Mutating an antibody Fv against hypersensitive response-inducing protein

The target was hypersensitive response-inducing protein from Sordariomycetes: MKFSAVIFAAGASAAAVKRQQAVFEVSDFSAACIPHSSQCLYSFGVLQPGTMEQTPVHCEAMVTSDGSLPEIQDGTCGESSRTFTVTKSAEGLTLVVSQPITPSSDQTGQHLIPNGELVTSDEPNARVQSYQGSPNFDLIPQ

The starting Fv, numbered sequentially along each chain: VH: QVQLQESGPGLVKPSQTLSLTCSFSGFDSADLAFGFGWIRQPSGKGLEWLAHITDRDTTRYNPSLKSRLTISKDTSKNQVSLKITSVTAADTAVYFCAHALGPSGLFFYWGQGTLVTVSS VL: DIQMTQSTSSLSASVGDRVTITCRASQSVGKSLNWYQQKPGKAVKLLIYYIDILQSGVPSRFSGSGSGTDYTLTISSLQQEDFATYFCQQRYSKPPTFGQGTKLEIK

A model of the two together, with the target as the first chain:
């Protein structure tokens, strides 16, 4: 009957939901473990779209690791209230940027860095991981 | 042993194009995952960043000079090149190439520099 | 652009001295601050990055510190090979910029 087709049309309206607005725009993203060093670096700019902000805020963490890009719990973004985390999963690394908007609520955005954008060198004495994907991407709501 | 060596023309006439080459050797695959940049030092003055090219061939330029600069890399020849068009006396400097993380760079290894004089 | 100022252009010291070289940024650069050593006719050498991390092969007599806009490089006991020009550099914002340098000379 025609009413069963109306239920499947609801699936088409779910396809329209995949257009999400960026909470933050990431620019000049770089992540690498330094060859012949115990240090790894995350470095990127963060801009909030749709505001008067014209200059990205610089976010950075330098952390000791074993040649693999580490998780970050306490990432800072210049002299702003923004913070970031990096978490590991089987799928890759998830970057989250957070900003307080009220004393009791935060605005957050995230992006998954898939394993395919992470390259490990094949040198025996310098097996280090680096990010090889796009330097620019959007952070979308969690 | 990681090495970088700049070469250039020494003397260039005003309005011409300055071409510089950096030959690199001793880099392993971990090092080559990083990029290369060019920095110059006019006589008696400070260092000025010019350009950077990543291992993925993404380029960045100093905004004050961007219209005159071209950076390129030929990995098969182990070379990074810089061209500066329409040179003037203000382009007289020692030019350094460097191995760097990211376009606003941590400059791990530098060459010895090559002097370029722009004069009639 | 962020201006990096090394107010002392030249500093005289003797072997064995403790030496401090200063650098001021026109705005905070957080921990995105490096130090380089330059000798005439030689490749520039990275000494310290991220304010206080020593590059591989740099002697432990070198140290860095700073916060806000004020940054220092310290050499705890000066050696003959340490006479050189020292530059600070920010990489917080583009373009990366350098201080004018501090030349360390034999007294």
């Amino acid at each position: 009957m025609k009413f069963s087709a109306v239920i499947f049309a609801a699936g088409a309206s779910a396809a329209a939901v995949k257009r999400q607005q960026a909470v933050f725009e990431v620019s000049d993203f770089s992540a690498a473990c330094i060859p012949h060093s115990s240090q790894c670096l995350y470095s990127f700019g963060v801009l909030q779209p749709g505001t008067m902000e014209q200059t990205p805020v610089h976010c950075e963490a330098m952390v000791t690791s074993d040649g693999s890009l580490p998780e970050i719990q306490d990432g800072t973004c210049g002299e702003s209230s923004r913070t970031f985390t990096v978490t590991k999963s089987a799928e890759g690394l998830t970057l989250v940027v957070s900003q307080p908007i009220t004393p009791s609520s935060d605005q957050t955005g995230q992006h998954l860095i898939p394993n395919g954008e992470l390259v490990t060198s094949d040198e025996p004495n310098a097996r280090v991981q680096s990010y090889q994907g796009s330097p620019n991407f959007d952070l979308i709501p969690q | 042993q990681v090495q970088l060596q700049e070469s250039g023309p020494g003397l260039v006439k005003p309005s011409q194009t300055l071409s510089l080459t950096c030959s690199f050797s001793g880099f392993d695959s971990a090092d080559l995952a990083f990029g290369f940049g060019w920095i110059r030092q006019p006589s008696g003055k400070g260092l000025e960043w010019l350009a950077h090219i990543t291992d993925r061939d993404t380029t960045r330029y100093n905004p004050s000079l961007k219209s005159r600069l071209t950076i390129s890399k030929d990995t098969s020849k182990n070379q990074v090149s810089l061209k500066i068009t329409s040179v003037t006396a203000a382009d007289t400097a020692v030019y350094f190439c460097a191995h760097a993380l990211g376009p606003s760079g941590l400059f791990f290894y530098w060459g010895q520099g090559t002097l370029v004089t722009v004069s009639s | 652009d962020i201006q990096m100022t090394q107010s002392t252009s030249s500093l005289s010291a003797s072997v064995g001295d403790r030496v401090t070289i200063t650098c001021r940024a026109s705005q905070s650069v957080g921990k995105s601050l490096n130090w380089y050593q330059q000798k005439p006719g030689k490749a520039v050498k990275l000494l310290i990055y991220y304010i206080d991390i020593l590059q591989s092969g740099v002697p432990s007599r070198f140290s860095g510190s700073g916060s806000g806009t004020d940054y220092t490089l310290t050499i705890s006991s000066l050696q003959q090979e340490d006479f050189a020009t020292y530059f600070c550099q920010q990489r917080y914002s583009k373009p990366p910029t350098f201080g004018q340098g501090t030349k360390l000379e034999i007294k």

All structures and binding effects described here were predicted by computer, and none was measured.

1. The first candidate put valine and glutamine in place of heavy-chain Ala33 and Arg56, both near target Gln132, and leucine and phenylalanine in place of light-chain Ser32 and Tyr50. The serine had hydrogen-bonded to target His58 and Glu60, the tyrosine to the target's Met62 backbone. Together the mutations badly hurt predicted binding. No reliable binding geometry emerged, so the lost hydroxyls were only suspects.

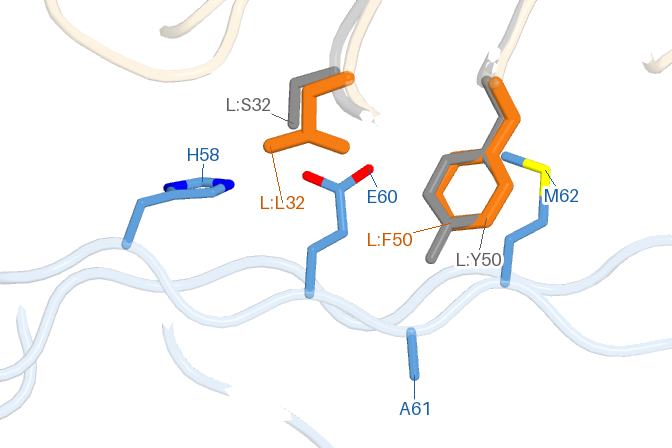
Light-chain Ser32 to leucine and Tyr50 to phenylalanine near target His58, Glu60 and Met62, with old side chains gray, new ones orange and target residues blue. Throughout, dashed lines are the polar contacts of just the one model drawn; the text follows the consensus of the predictions, so the two can differ.

2. Valine went in place of light-chain Lys31, which had grazed target Glu60, and histidine in place of the hydrogen-bonding light-chain Ser32. This made for a far worse predicted binder than the start. The complex could not be modelled reliably, though a ring may have been too bulky for the serine's site.

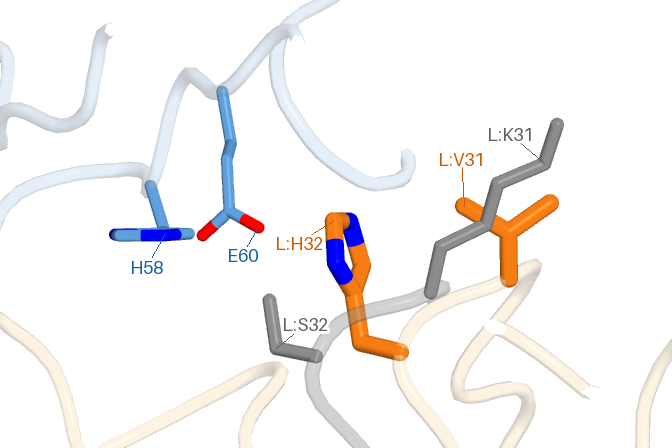
Light-chain Lys31 to valine and Ser32 to histidine, near target His58 and Glu60.

3. Glycine in place of heavy-chain Ser29, a hydrogen-bond partner of target Glu123, came with arginine in place of light-chain Tyr50, which had rested against target Glu60 and Met62. Next to the start, this candidate was predicted to bind worse. Arginine formed a salt bridge with Glu60, but hydrogen bonds to target Glu123, Met62 and Ser37 disappeared, probably outweighing it.

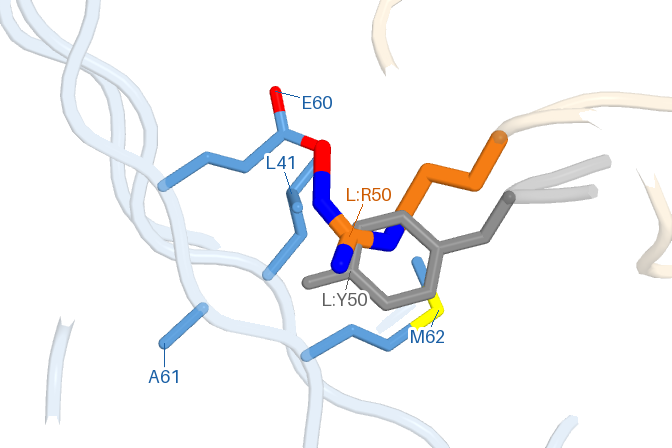
Light-chain Tyr50 to arginine, near target Glu60 and Met62.

4. Glutamate, glycine and aspartate went in place of heavy-chain Asp28, Ala33 and Leu101, which had lain by target Glu123, Gln132 and Leu41 respectively. Leucine replaced light-chain Tyr92, a contact for target His58 and Gly78. The candidate greatly underperformed the start in the prediction. Its placement was uncertain, but a charge beside the hydrophobic Leu41 was one plausible cost.

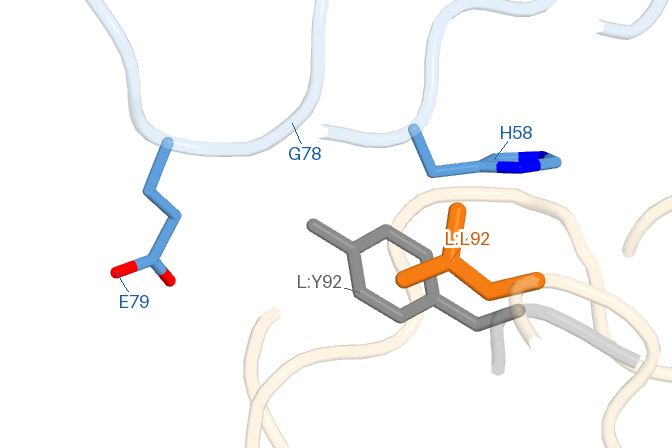
Light-chain Tyr92 to leucine, laid onto the earlier design's pose near target His58, Gly78 and Glu79.

5. Glutamine and threonine went in place of heavy-chain Asp28 and Asp31, neighbors of target Glu123 and Pro35. Tyrosine and valine replaced light-chain Ser32 and Tyr50, both contacts for target Glu60. The short version was likely much worse binding. With no trustworthy structure the cause stayed open, although the small serine had again been enlarged.

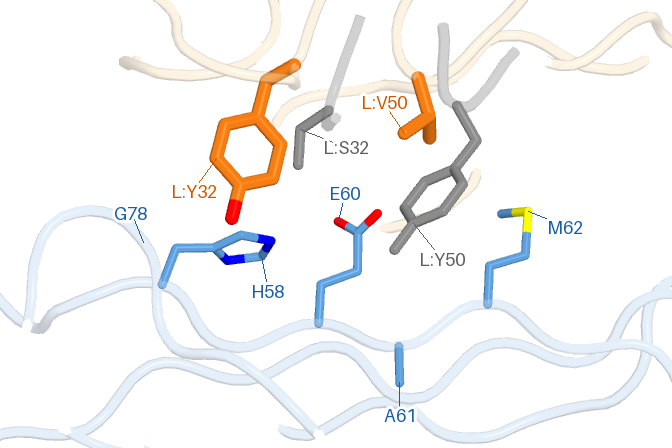
Light-chain Ser32 to tyrosine and Tyr50 to valine, near target His58, Glu60 and Met62.

6. Binding was evaluated for tyrosines in place of heavy-chain Leu106, which had brushed target Ile34, and Phe108, which had packed against it. The pair hurt predicted binding. Neither tyrosine held a steady contact, and heavy-chain Leu101 left target Leu41, suggesting that this hydrophobic patch accommodated the larger, more polar residues poorly.

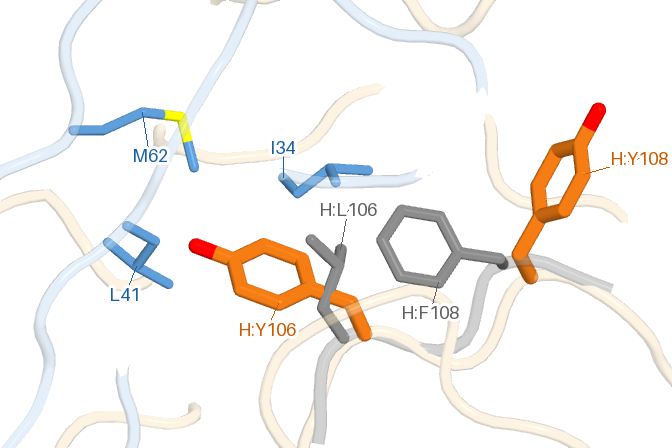
Heavy-chain Leu106 and Phe108 to tyrosine, near target Ile34, Leu41 and Met62.

7. Arginine and valine went in place of heavy-chain Leu32 and Ser104, neither of which had touched the target consistently. They made for a better predicted binder, which became the current lead. The new residues made no steady contact either. Heavy-chain Leu101 gained packing against target Ile34 while light-chain Lys94 lost packing against target Asp28, leaving the gain largely unexplained.

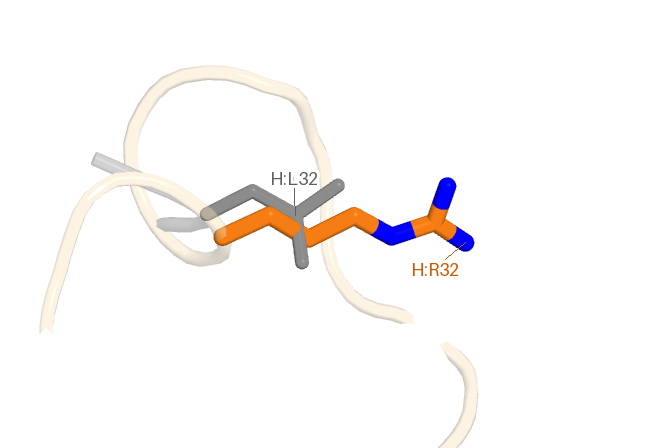
Heavy-chain Leu32 to arginine, with no target residue close enough to draw.

8. Lysine went in place of heavy-chain Arg56, which had hydrogen-bonded to the target's Gln132 backbone, and histidine in place of heavy-chain Arg60, a salt-bridge partner of target Asp28. Next to the current lead, this candidate was predicted to bind better, and both mutations were kept. Lysine bonded to the target's Tyr131 backbone and lay along Tyr131, Gln132, Gly133 and Pro135, while heavy-chain Arg32 settled against target Val119 and Gln132. This broader fit may have repaid the lost salt bridge.

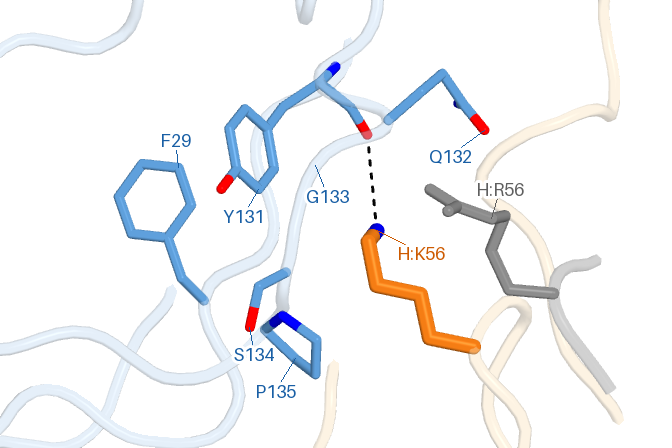
Heavy-chain Arg56 to lysine, near target Tyr131, Gln132, Gly133 and Pro135.

9. Serine and glycine went in place of heavy-chain Asp28, beside target Glu123, and the newly engaged Arg32. Tyrosine replaced light-chain Arg91, salt-bridged to target Glu60, and asparagine replaced light-chain Tyr92, which had covered target Gly78 and Glu79. The candidate fell far below the current lead in computed binding. The new tyrosine hydrogen-bonded to Glu60 but carried no charge, and glycine held no steady contact. Those losses probably exceeded any relief of repulsion near Glu123.

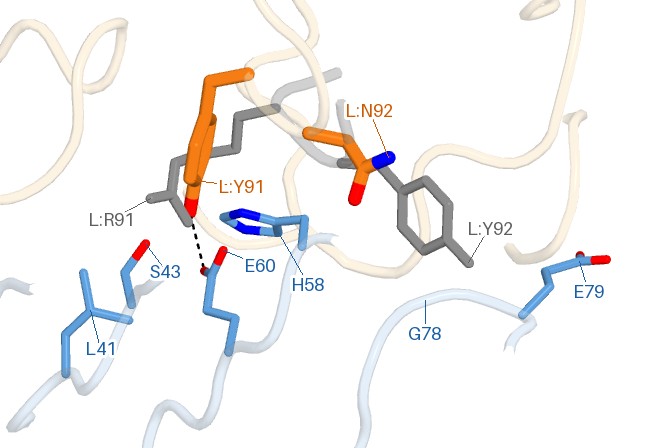
Light-chain Arg91 to tyrosine and Tyr92 to asparagine, near target His58, Glu60 and Glu79.

10. Arginine, serine and isoleucine went in place of heavy-chain His60, Gly102 and Phe108, neighbors of target Asp28, Ser30 and Ile34 respectively. Phenylalanine replaced light-chain Tyr50, bonded to the target's Met62 backbone. In short, much worse binding was expected. The Fv shifted, the restored arginine did not recover its salt bridge, and isoleucine lost hold of Ile34. Any of these, or the missing hydroxyl, could have contributed.

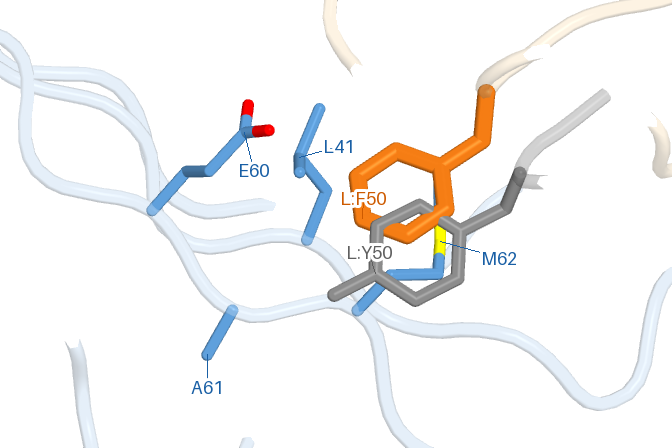
Light-chain Tyr50 to phenylalanine, near target Glu60 and Met62.

11. Threonine in place of heavy-chain Lys56, which had spanned target Tyr131 to Pro135, was evaluated with histidine in place of light-chain Arg91, the partner of target Glu60. The pair sharply hurt predicted binding. Threonine touched only target Gln132, and histidine made no lasting contact. Both sites seemed to need the reach of a long side chain.

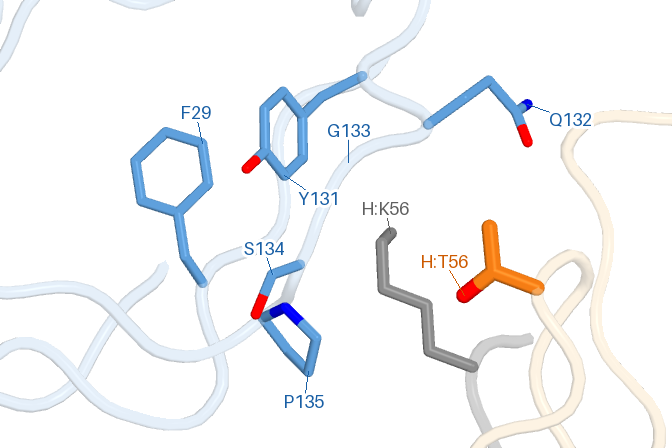
Heavy-chain Lys56 to threonine, near target Tyr131, Gln132 and Pro135.

12. Glutamate went in place of heavy-chain Ser29, hydrogen-bonded to target Asp122 and Glu123, and glutamine in place of heavy-chain Thr58, which had skimmed target Pro135. Alanine replaced light-chain Ile51, which had no steady contact, and arginine replaced light-chain Lys94, salt-bridged to target Asp28. These made for a better predicted binder, and all four were carried forward. Glutamate lay against target Ser121 and Glu123 and kept its backbone hydrogen bond, glutamine packed against Pro135, and arginine preserved the bridge. Added packing may have helped despite an acid entering an acidic loop, but no mutation was tested alone.

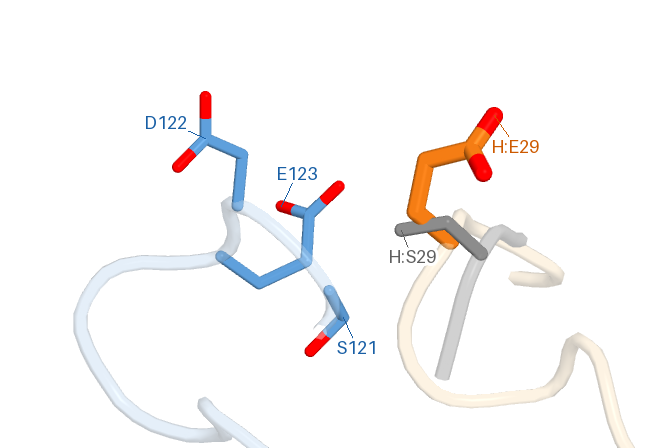
Heavy-chain Ser29 to glutamate, near target Ser121, Asp122 and Glu123.

13. Threonine went in place of light-chain Ser28, hydrogen-bonded to target Glu79, and histidine in place of light-chain Tyr50, which by then only packed against target Glu60 and Met62. In the prediction this candidate performed about like the current lead and was not adopted. Threonine lost the bond to Glu79, while histidine gained one to Glu60 and stayed against Met62, possibly an even trade.

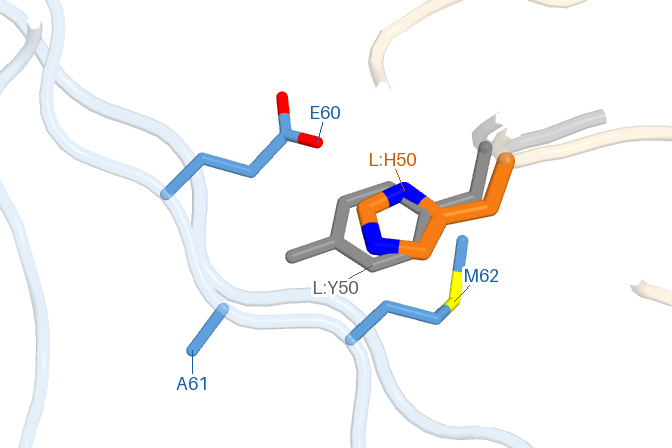
Light-chain Tyr50 to histidine, near target Glu60 and Met62.

14. Tyrosine went in place of heavy-chain Glu29, at target Ser121 and Glu123, and glutamate in place of heavy-chain Asp55, on the fringe of target Tyr131 and Gln132. The verdict was likely far worse binding. Neither new residue engaged steadily, and heavy-chain Arg32 left target Val119. The bulky ring may have fitted poorly against the target loop.

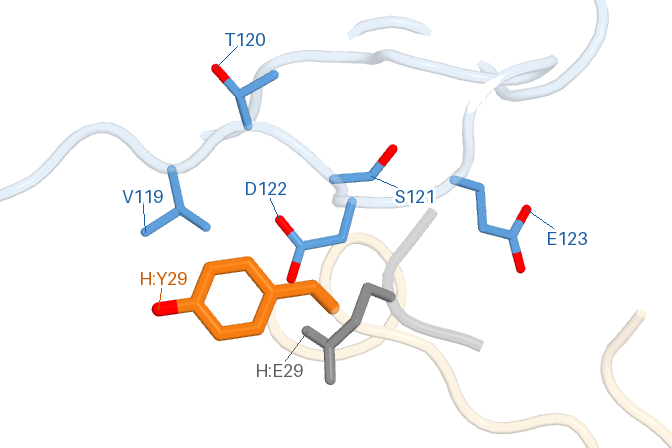
Heavy-chain Glu29 to tyrosine, near target Val119, Ser121 and Glu123.

15. Proline, tyrosine and serine went in place of heavy-chain Arg32, Phe34 and Pro103, whose target contacts had included Val119, Pro35 and Ser43 respectively. Arginine replaced light-chain Tyr92, at target His58 and Gly78. The set severely hurt predicted binding. New hydrogen bonds formed, but packing against Val119, Pro35, Ser43 and Gly78 faded, and heavy-chain Glu29 lost its grip. Scattered polar gains apparently could not replace that fit.

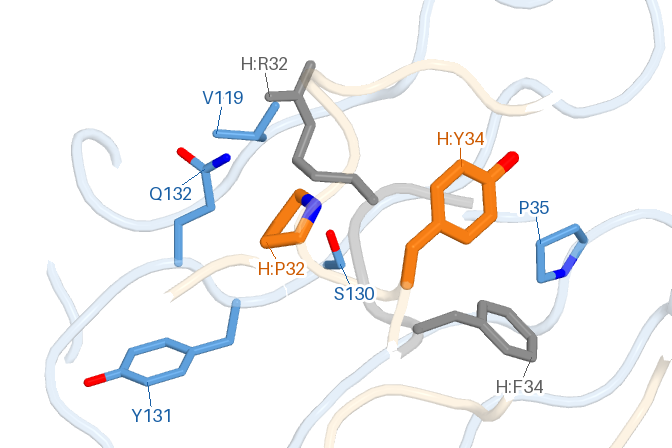
Heavy-chain Arg32 to proline and Phe34 to tyrosine, near target Pro35, Val119 and Gln132.

16. Isoleucine went in place of heavy-chain Phe34, against target Pro35, and arginine in place of light-chain Tyr50, against target Glu60 and Met62. Next to the current lead, modelled binding was far worse. Isoleucine still reached Pro35, but arginine turned to target Thr76, and heavy-chain Arg32 lost its packing. Removing two rings may have unsettled the wider interface.

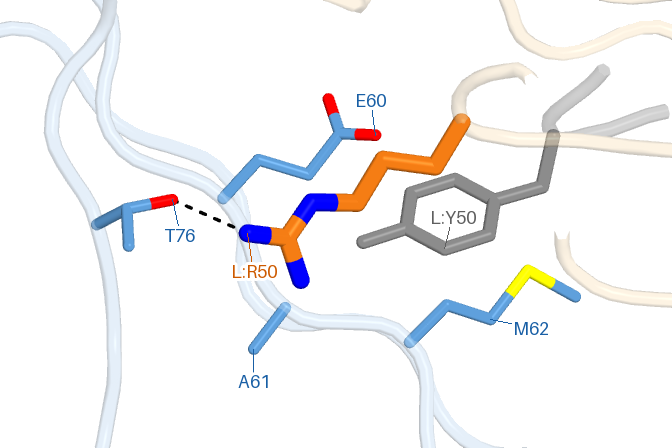
Light-chain Tyr50 to arginine, near target Glu60, Met62 and Thr76.

The best design was candidate 12, with a confidently modelled interface and far better predicted binding than the start: VH: QVQLQESGPGLVKPSQTLSLTCSFSGFDEADRAFGFGWIRQPSGKGLEWLAHITDKDQTHYNPSLKSRLTISKDTSKNQVSLKITSVTAADTAVYFCAHALGPVGLFFYWGQGTLVTVSS VL: DIQMTQSTSSLSASVGDRVTITCRASQSVGKSLNWYQQKPGKAVKLLIYYADILQSGVPSRFSGSGSGTDYTLTISSLQQEDFATYFCQQRYSRPPTFGQGTKLEIK

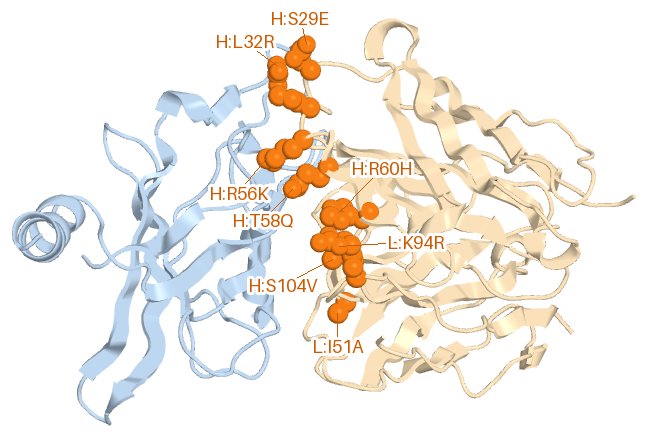
The final complex, with the target pale blue, the binder pale orange and side chains that differ from the start as orange spheres.

Because mutations always came in groups, the preferences at single positions were inferences. On the light chain, the predictions favored long, positive side chains at Arg91 and Arg94 to meet target Glu60 and Asp28, and a small hydrogen-bonding Ser32 for target His58 and Glu60. They also favored rings at light-chain Tyr49, Tyr50 and Tyr92, over target Met62 and His58, with histidine apparently tolerated at position 50.

On the heavy chain, they favored hydrophobic Phe34, Leu101 and Phe108 against target Ile34 and Pro35, and long, flexible Arg32, Lys56 and Gln58 along target Val119 and Tyr131 to Pro135. Heavy-chain position 29 did best with serine or glutamate, both of which kept its backbone bonded to target Glu123. The predictions went against candidates that enlarged light-chain Ser32, removed light-chain Arg91, put arginine at light-chain position 50, shortened heavy-chain Lys56, or brought polar groups to the target's Ile34 and Leu41 patch.